Scientist: The target is the PanD regulatory factor from Pseudomonadota: MKLTVECLTRLSSQDKIDLAKIWPHQNIELLEEGLTPDRRLFTARFNDRLLGGVLVEIEGEYAELSDLMVREVTRRRGVGQLLIDEARRQLPEVKEWWLATANHAAIKEEVLARFMVSCGFSPVSGGWRYIRRKETPLILDVINPEKP

The starting minibinder is: MSIEQLIERLANVQNPEEWRETFAEIREHKEEYGLTREQRRAFRQTMRAALKRLGELQLMAQEAQ

Colleague: None of these binders has been made or assayed; structures and outcomes alike are predictions.

Scientist: The first trial makes the binder replacements W19L and G55Q. W19 rests against target L30 and E33, while G55 grazes target H25, Q26 and N27. What happens?

Colleague: The predicted loss is large, and the model cannot place the binder reliably. Leucine may cover too little of the surface under the tryptophan, or glutamine may crowd a spot where glycine fits.

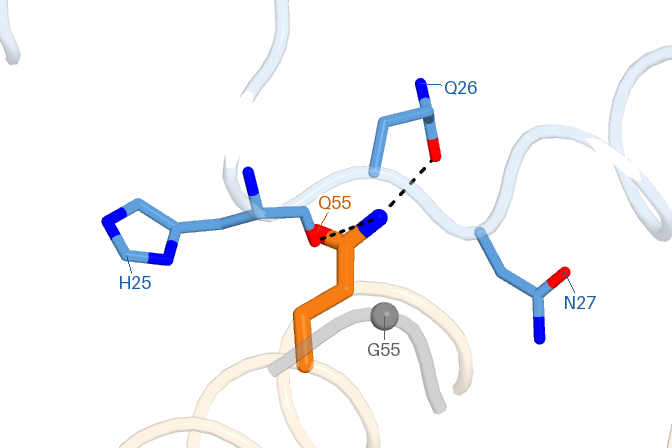
Binder G55Q beside target H25, Q26 and N27, with the old side chain gray, the new one orange and target residues blue. Dashes in these pictures mark polar contacts in a single prediction; a bond that most other predictions lack is treated as absent in the text.

Scientist: What about K52S with E56L? Binder K52 skims target H25 and Q26, and binder E56 lies against that histidine.

Colleague: This comes out far behind in the prediction. Both new residues only brush the target. Binder R48 also leaves target E57, E64 and S66 for D67 and the N103 backbone, so some of the cost may be indirect.

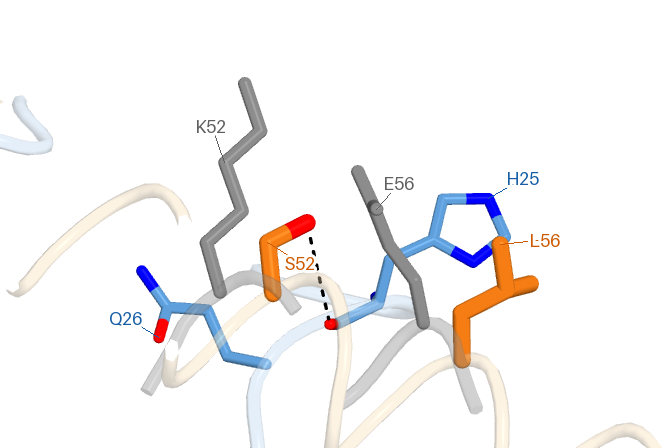
Binder K52S and E56L near target H25 and Q26.

Scientist: Next are F23Y and L51H, where the old residues touch target G34 and L30, respectively.

Colleague: The modelled interface deteriorates sharply. The tyrosine hydrogen-bonds to the backbone of target G34, and the histidine meets target Q26, L30 and L31, with a backbone hydrogen bond to N27. But binder R48 again loses its salt bridges to target E57 and E64, which may outweigh those additions.

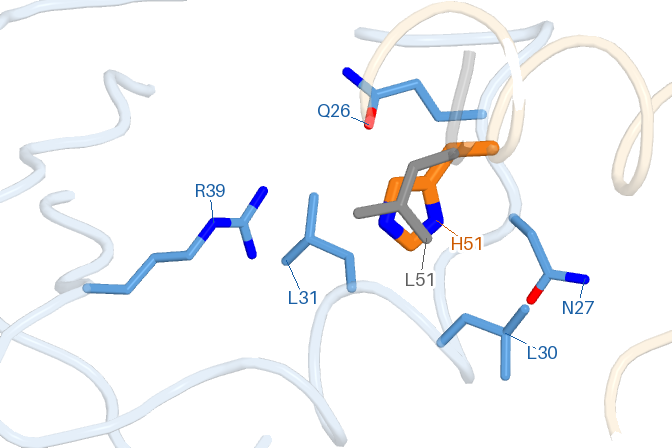
Binder L51H among target Q26, N27, L30, L31 and R39.

Scientist: And R40H with L51Q? Binder R40 forms a salt bridge with target E59, and binder L51 sits against target L30.

Colleague: The prediction is about level, so the starting design remains the running best. The histidine touches target E59 without a salt bridge, while the glutamine hydrogen-bonds to target R39 and the L30 backbone. Position 51 seems to accept a polar side chain that finds partners.

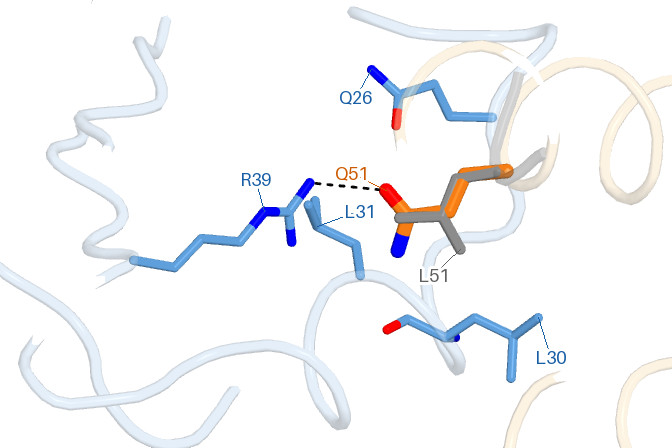
Binder L51Q with target Q26, L30, L31 and R39.

Scientist: Suppose F23L and K52L go in together. The phenylalanine covers target G34, and the lysine just reaches target H25 and Q26.

Colleague: That design is much less likely to bind, by the model. Binder L52 settles against target Q26, but binder L23 has no lasting contact, and binder R48 trades target E57 and E64 for D67. Leucine may be too short at 23, though either replacement could be responsible.

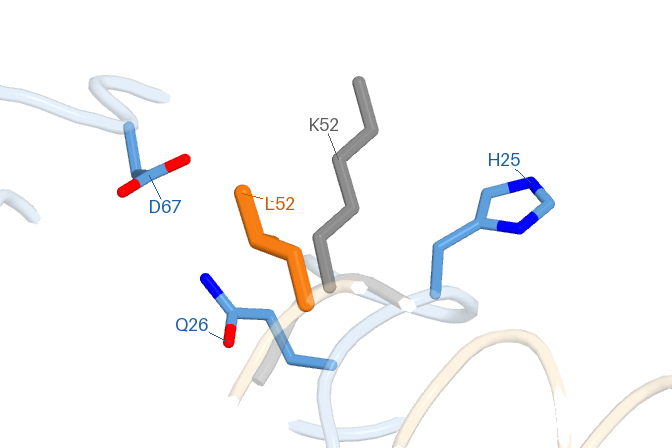
Binder K52L near target H25, Q26 and D67.

Scientist: How do K30R and L59V fare? The lysine pairs with target D38, and the leucine leans on target H25.

Colleague: They roughly tie with the running best in silico and are not kept. Arginine preserves the salt bridge and valine the histidine contact, presumably because each retains the old residue's chemical character.

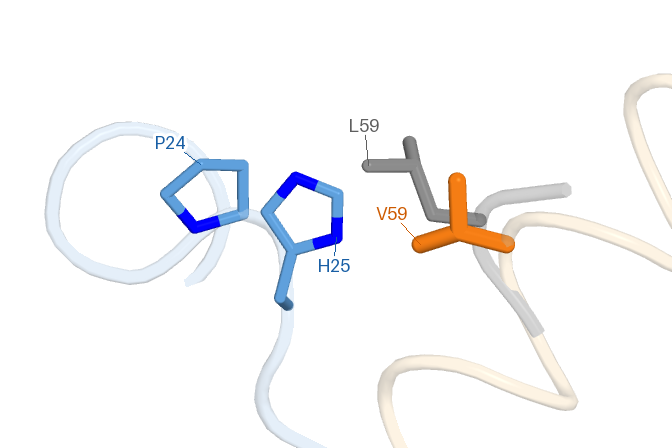
Binder L59V beside target P24 and H25.

Scientist: Then come K30E and Q58A, replacing that same lysine and a glutamine that hydrogen-bonds to target N27.

Colleague: The pair underperforms in silico. The glutamate puts negative charge beside target D38, and the alanine makes no consistent contact. Repulsion and the missing hydrogen bond are both plausible costs.

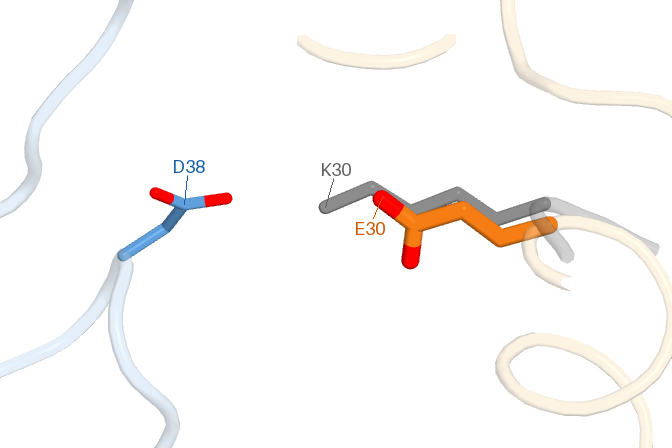
Binder K30E next to target D38.

Scientist: What does G55Y do alone? The glycine lies lightly against target H25, Q26 and N27.

Colleague: It brings a large predicted loss. Tyrosine presses on that loop, but binder E56 loses its packing against target H25, and binder R48 exchanges target E64 and S66 for D67. Together with the earlier glutamine, this suggests that bulk at 55 keeps the helix from seating closely.

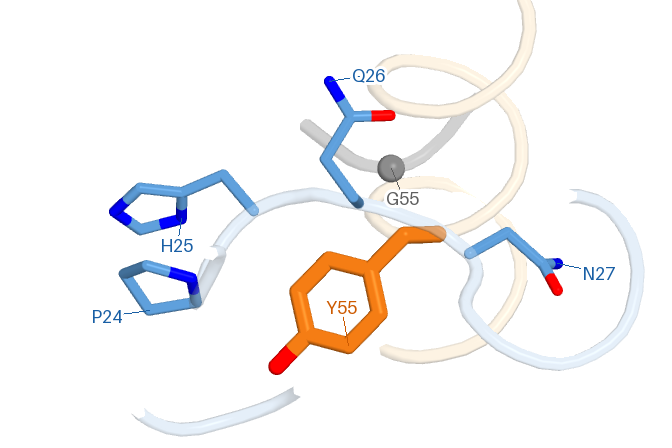
Binder G55Y with target P24, H25, Q26 and N27.

Scientist: Now R20E and R48L. Binder R20 touches target L30 and forms a salt bridge with E33. Binder R48 pairs with target E57 and E64 and contacts S66 and N103.

Colleague: The variant falls far behind in the prediction, with no dependable binding arrangement. Removing positive charges that face target glutamates probably undermines the fit, although the two effects cannot be separated.

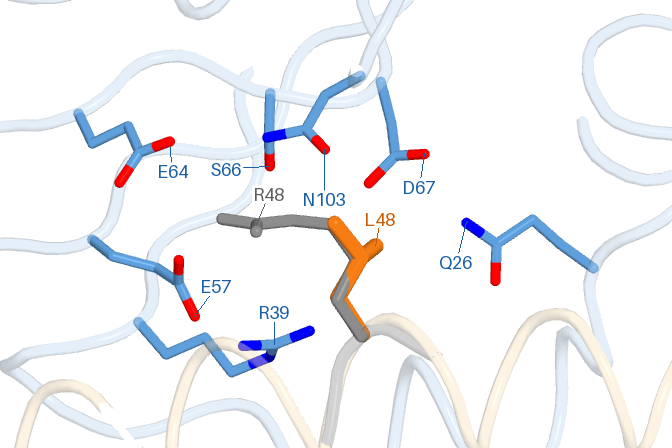
Binder R48L, laid onto the earlier design's pose, with target Q26, R39, E57, E64, S66, D67 and N103.

Scientist: What of M47N with Q62R? The methionine grazes target R39, and the glutamine has no regular partner.

Colleague: The modelled interface improves, and this becomes the running best. The asparagine holds no steady contact, the arginine only brushes target P24, and binder R48 comes away from target S66. These contacts do not explain the gain.

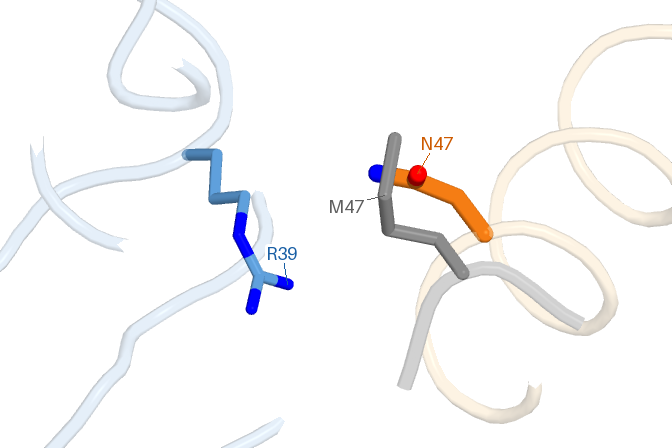
Binder M47N near target R39.

Scientist: On that background come R48F and E56L. The arginine bridges to target E57 and E64, close to the like-charged R39. The glutamate now hydrogen-bonds to target H25 as well as lying against it.

Colleague: By the model, binding becomes far less likely. The binder shifts, with the phenylalanine against target Q26 and D67, and the leucine against target H25 without a hydrogen bond. Some packing on target L30 goes too. Hydrophobic side chains apparently cannot stand in for these polar interactions.

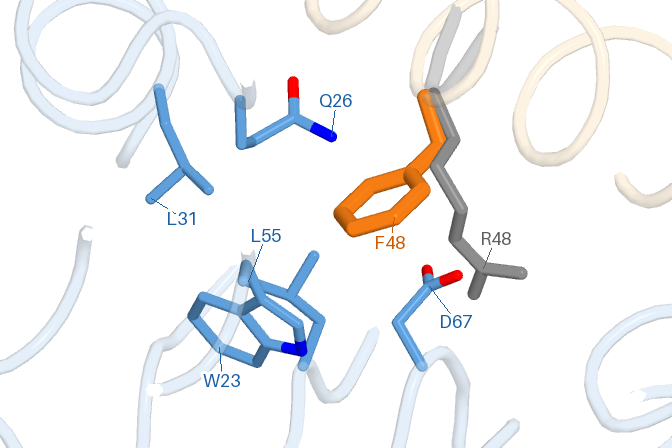
Binder R48F, with the old binder laid onto the new pose, among target W23, Q26, L31, L55 and D67.

Scientist: And P16A with E56Y? The proline touches target L30, and the glutamate has its hydrogen bond to target H25.

Colleague: They underperform by a wide margin in silico. Both new residues keep those neighbours, but the hydrogen bond disappears, and binder W19 and R20 lose packing against target E33. New salt bridges from binder R44 to target E57 and E64 evidently do not compensate. I suspect position 56, though it is not changed alone.

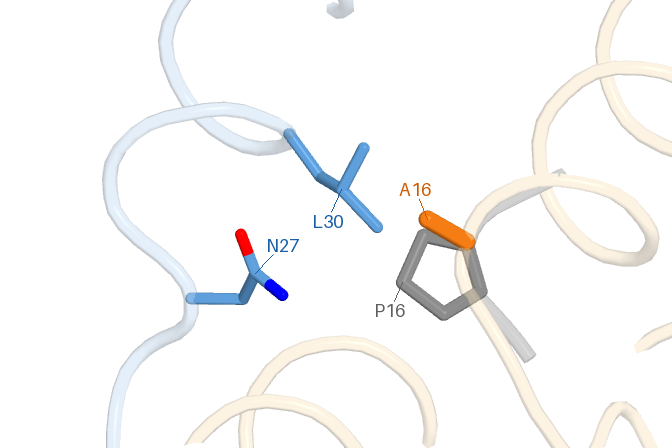
Binder P16A beside target N27 and L30.

Scientist: Next, R40A and K52H. The arginine pairs with target E59, while the lysine scarcely meets target H25.

Colleague: This is a predicted gain, and both replacements carry forward. The alanine gives up target E59, but the histidine rests against target D67 and hydrogen-bonds to it. That new contact may be the benefit, while binder R41 and R44 can still serve the glutamate.

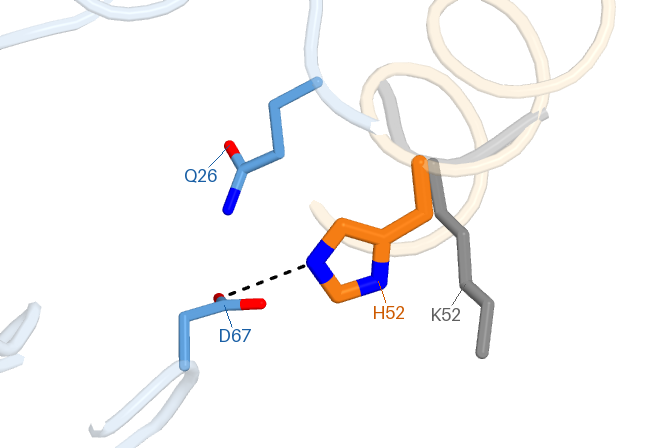
Binder K52H with target Q26 and D67.

Scientist: What follows from R20Y and H52Q? The arginine contacts target L30 and E33, and the histidine holds target D67.

Colleague: The modelled interface deteriorates greatly. Tyrosine keeps the packing but cannot form the salt bridge to target E33. Glutamine lets go of target D67 and merely skims H25, and binder R48 loses its bridge to target E57. The missing polar pairings probably matter more than the retained packing.

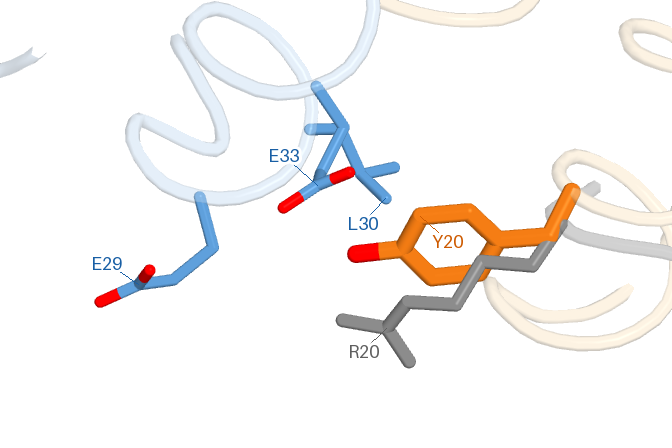
Binder R20Y near target E29, L30 and E33.

Scientist: Consider R41A and L51P. The arginine has a salt bridge to target E59, and the leucine sits on target L30.

Colleague: The predicted loss is severe, and no reliable placement emerges. Proline lacks the backbone hydrogen a helix needs, so it likely distorts the binder's third helix, which carries much of the interface. Losing the arginine could contribute.

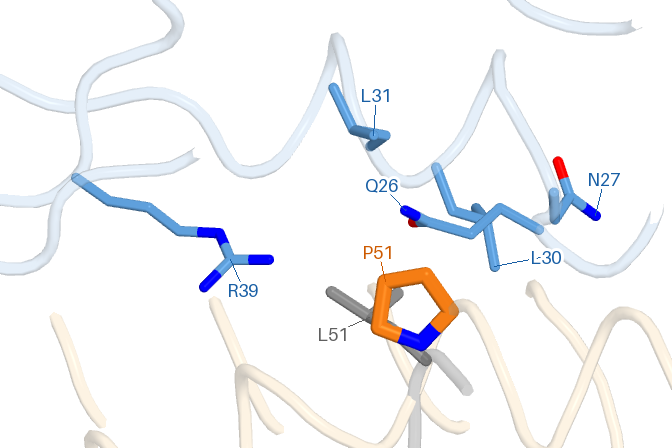
Binder L51P among target Q26, N27, L30, L31 and R39.

Scientist: How about L59Y by itself? The leucine touches target H25.

Colleague: It comes out ahead in the prediction and becomes the running best. Tyrosine keeps target H25 and extends to P24. Its broad ring probably covers this loop more fully than leucine or valine does, and here the credit belongs to a single replacement.

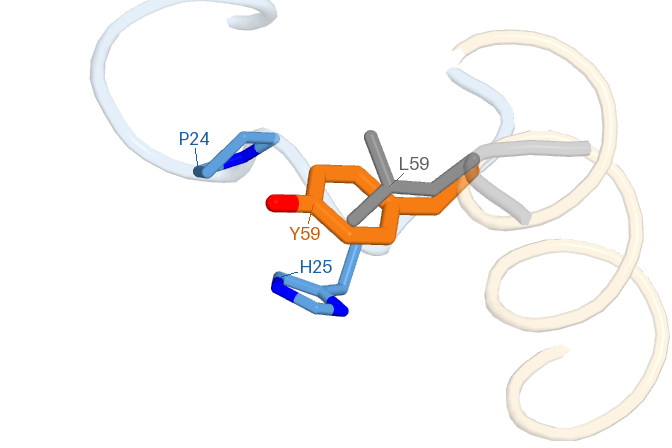
Binder L59Y beside target P24 and H25.

Scientist: And F23Y with R41L? The phenylalanine lies over target G34, and the arginine pairs with target E59.

Colleague: The prediction hardly moves, so neither is kept. Tyrosine adds a hydrogen bond to the backbone of target G34, while leucine loses target E59. These effects may cancel, or both may be small. That points toward L51H as the trouble in the earlier trial containing F23Y.

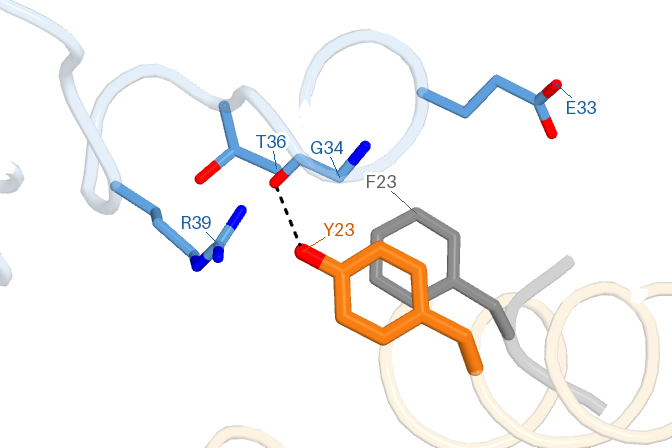
Binder F23Y with target E33, G34, T36 and R39.

Scientist: Which design is best overall?

Colleague: The one carrying R40A, M47N, K52H, L59Y and Q62R, which far outperforms the start in silico and has a confidently predicted interface: MSIEQLIERLANVQNPEEWRETFAEIREHKEEYGLTREQARAFRQTNRAALHRLGELQYMAREAQ

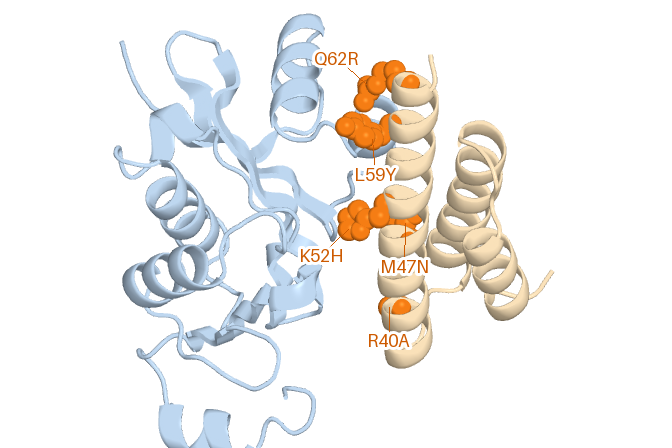
The whole final complex, with the target pale blue, the binder pale orange and side chains that differ from the start as orange spheres.

Scientist: So what does this target want from a binder?

Colleague: The predictions favor positive side chains facing its acidic residues: binder R20 at target E33, lysine or arginine at binder 30 for target D38, binder R41 and R44 at target E59, and binder R48 at target E57 and E64. Alongside these, binder P16, W19, L51 and L54 cover target L30, and an aromatic ring at binder 23 lies over target G34.

Along the target loop from P24 to N27, they favor a binder with glycine at 55, hydrogen-bonding E56 and Q58, and tyrosine at 59. In the final model, binder R62 also hydrogen-bonds to the backbone of target P24, and binder H52 to target D67.

They disfavor bulk at binder 55, proline at 51, negative charge at 20 or 30, and hydrophobic replacements at 48 or 56. Only G55Y and L59Y appear alone, so the other preferences are inferred from paired replacements and modelled contacts. Added contacts seem to count for little when they pull binder R48 away from its glutamate partners.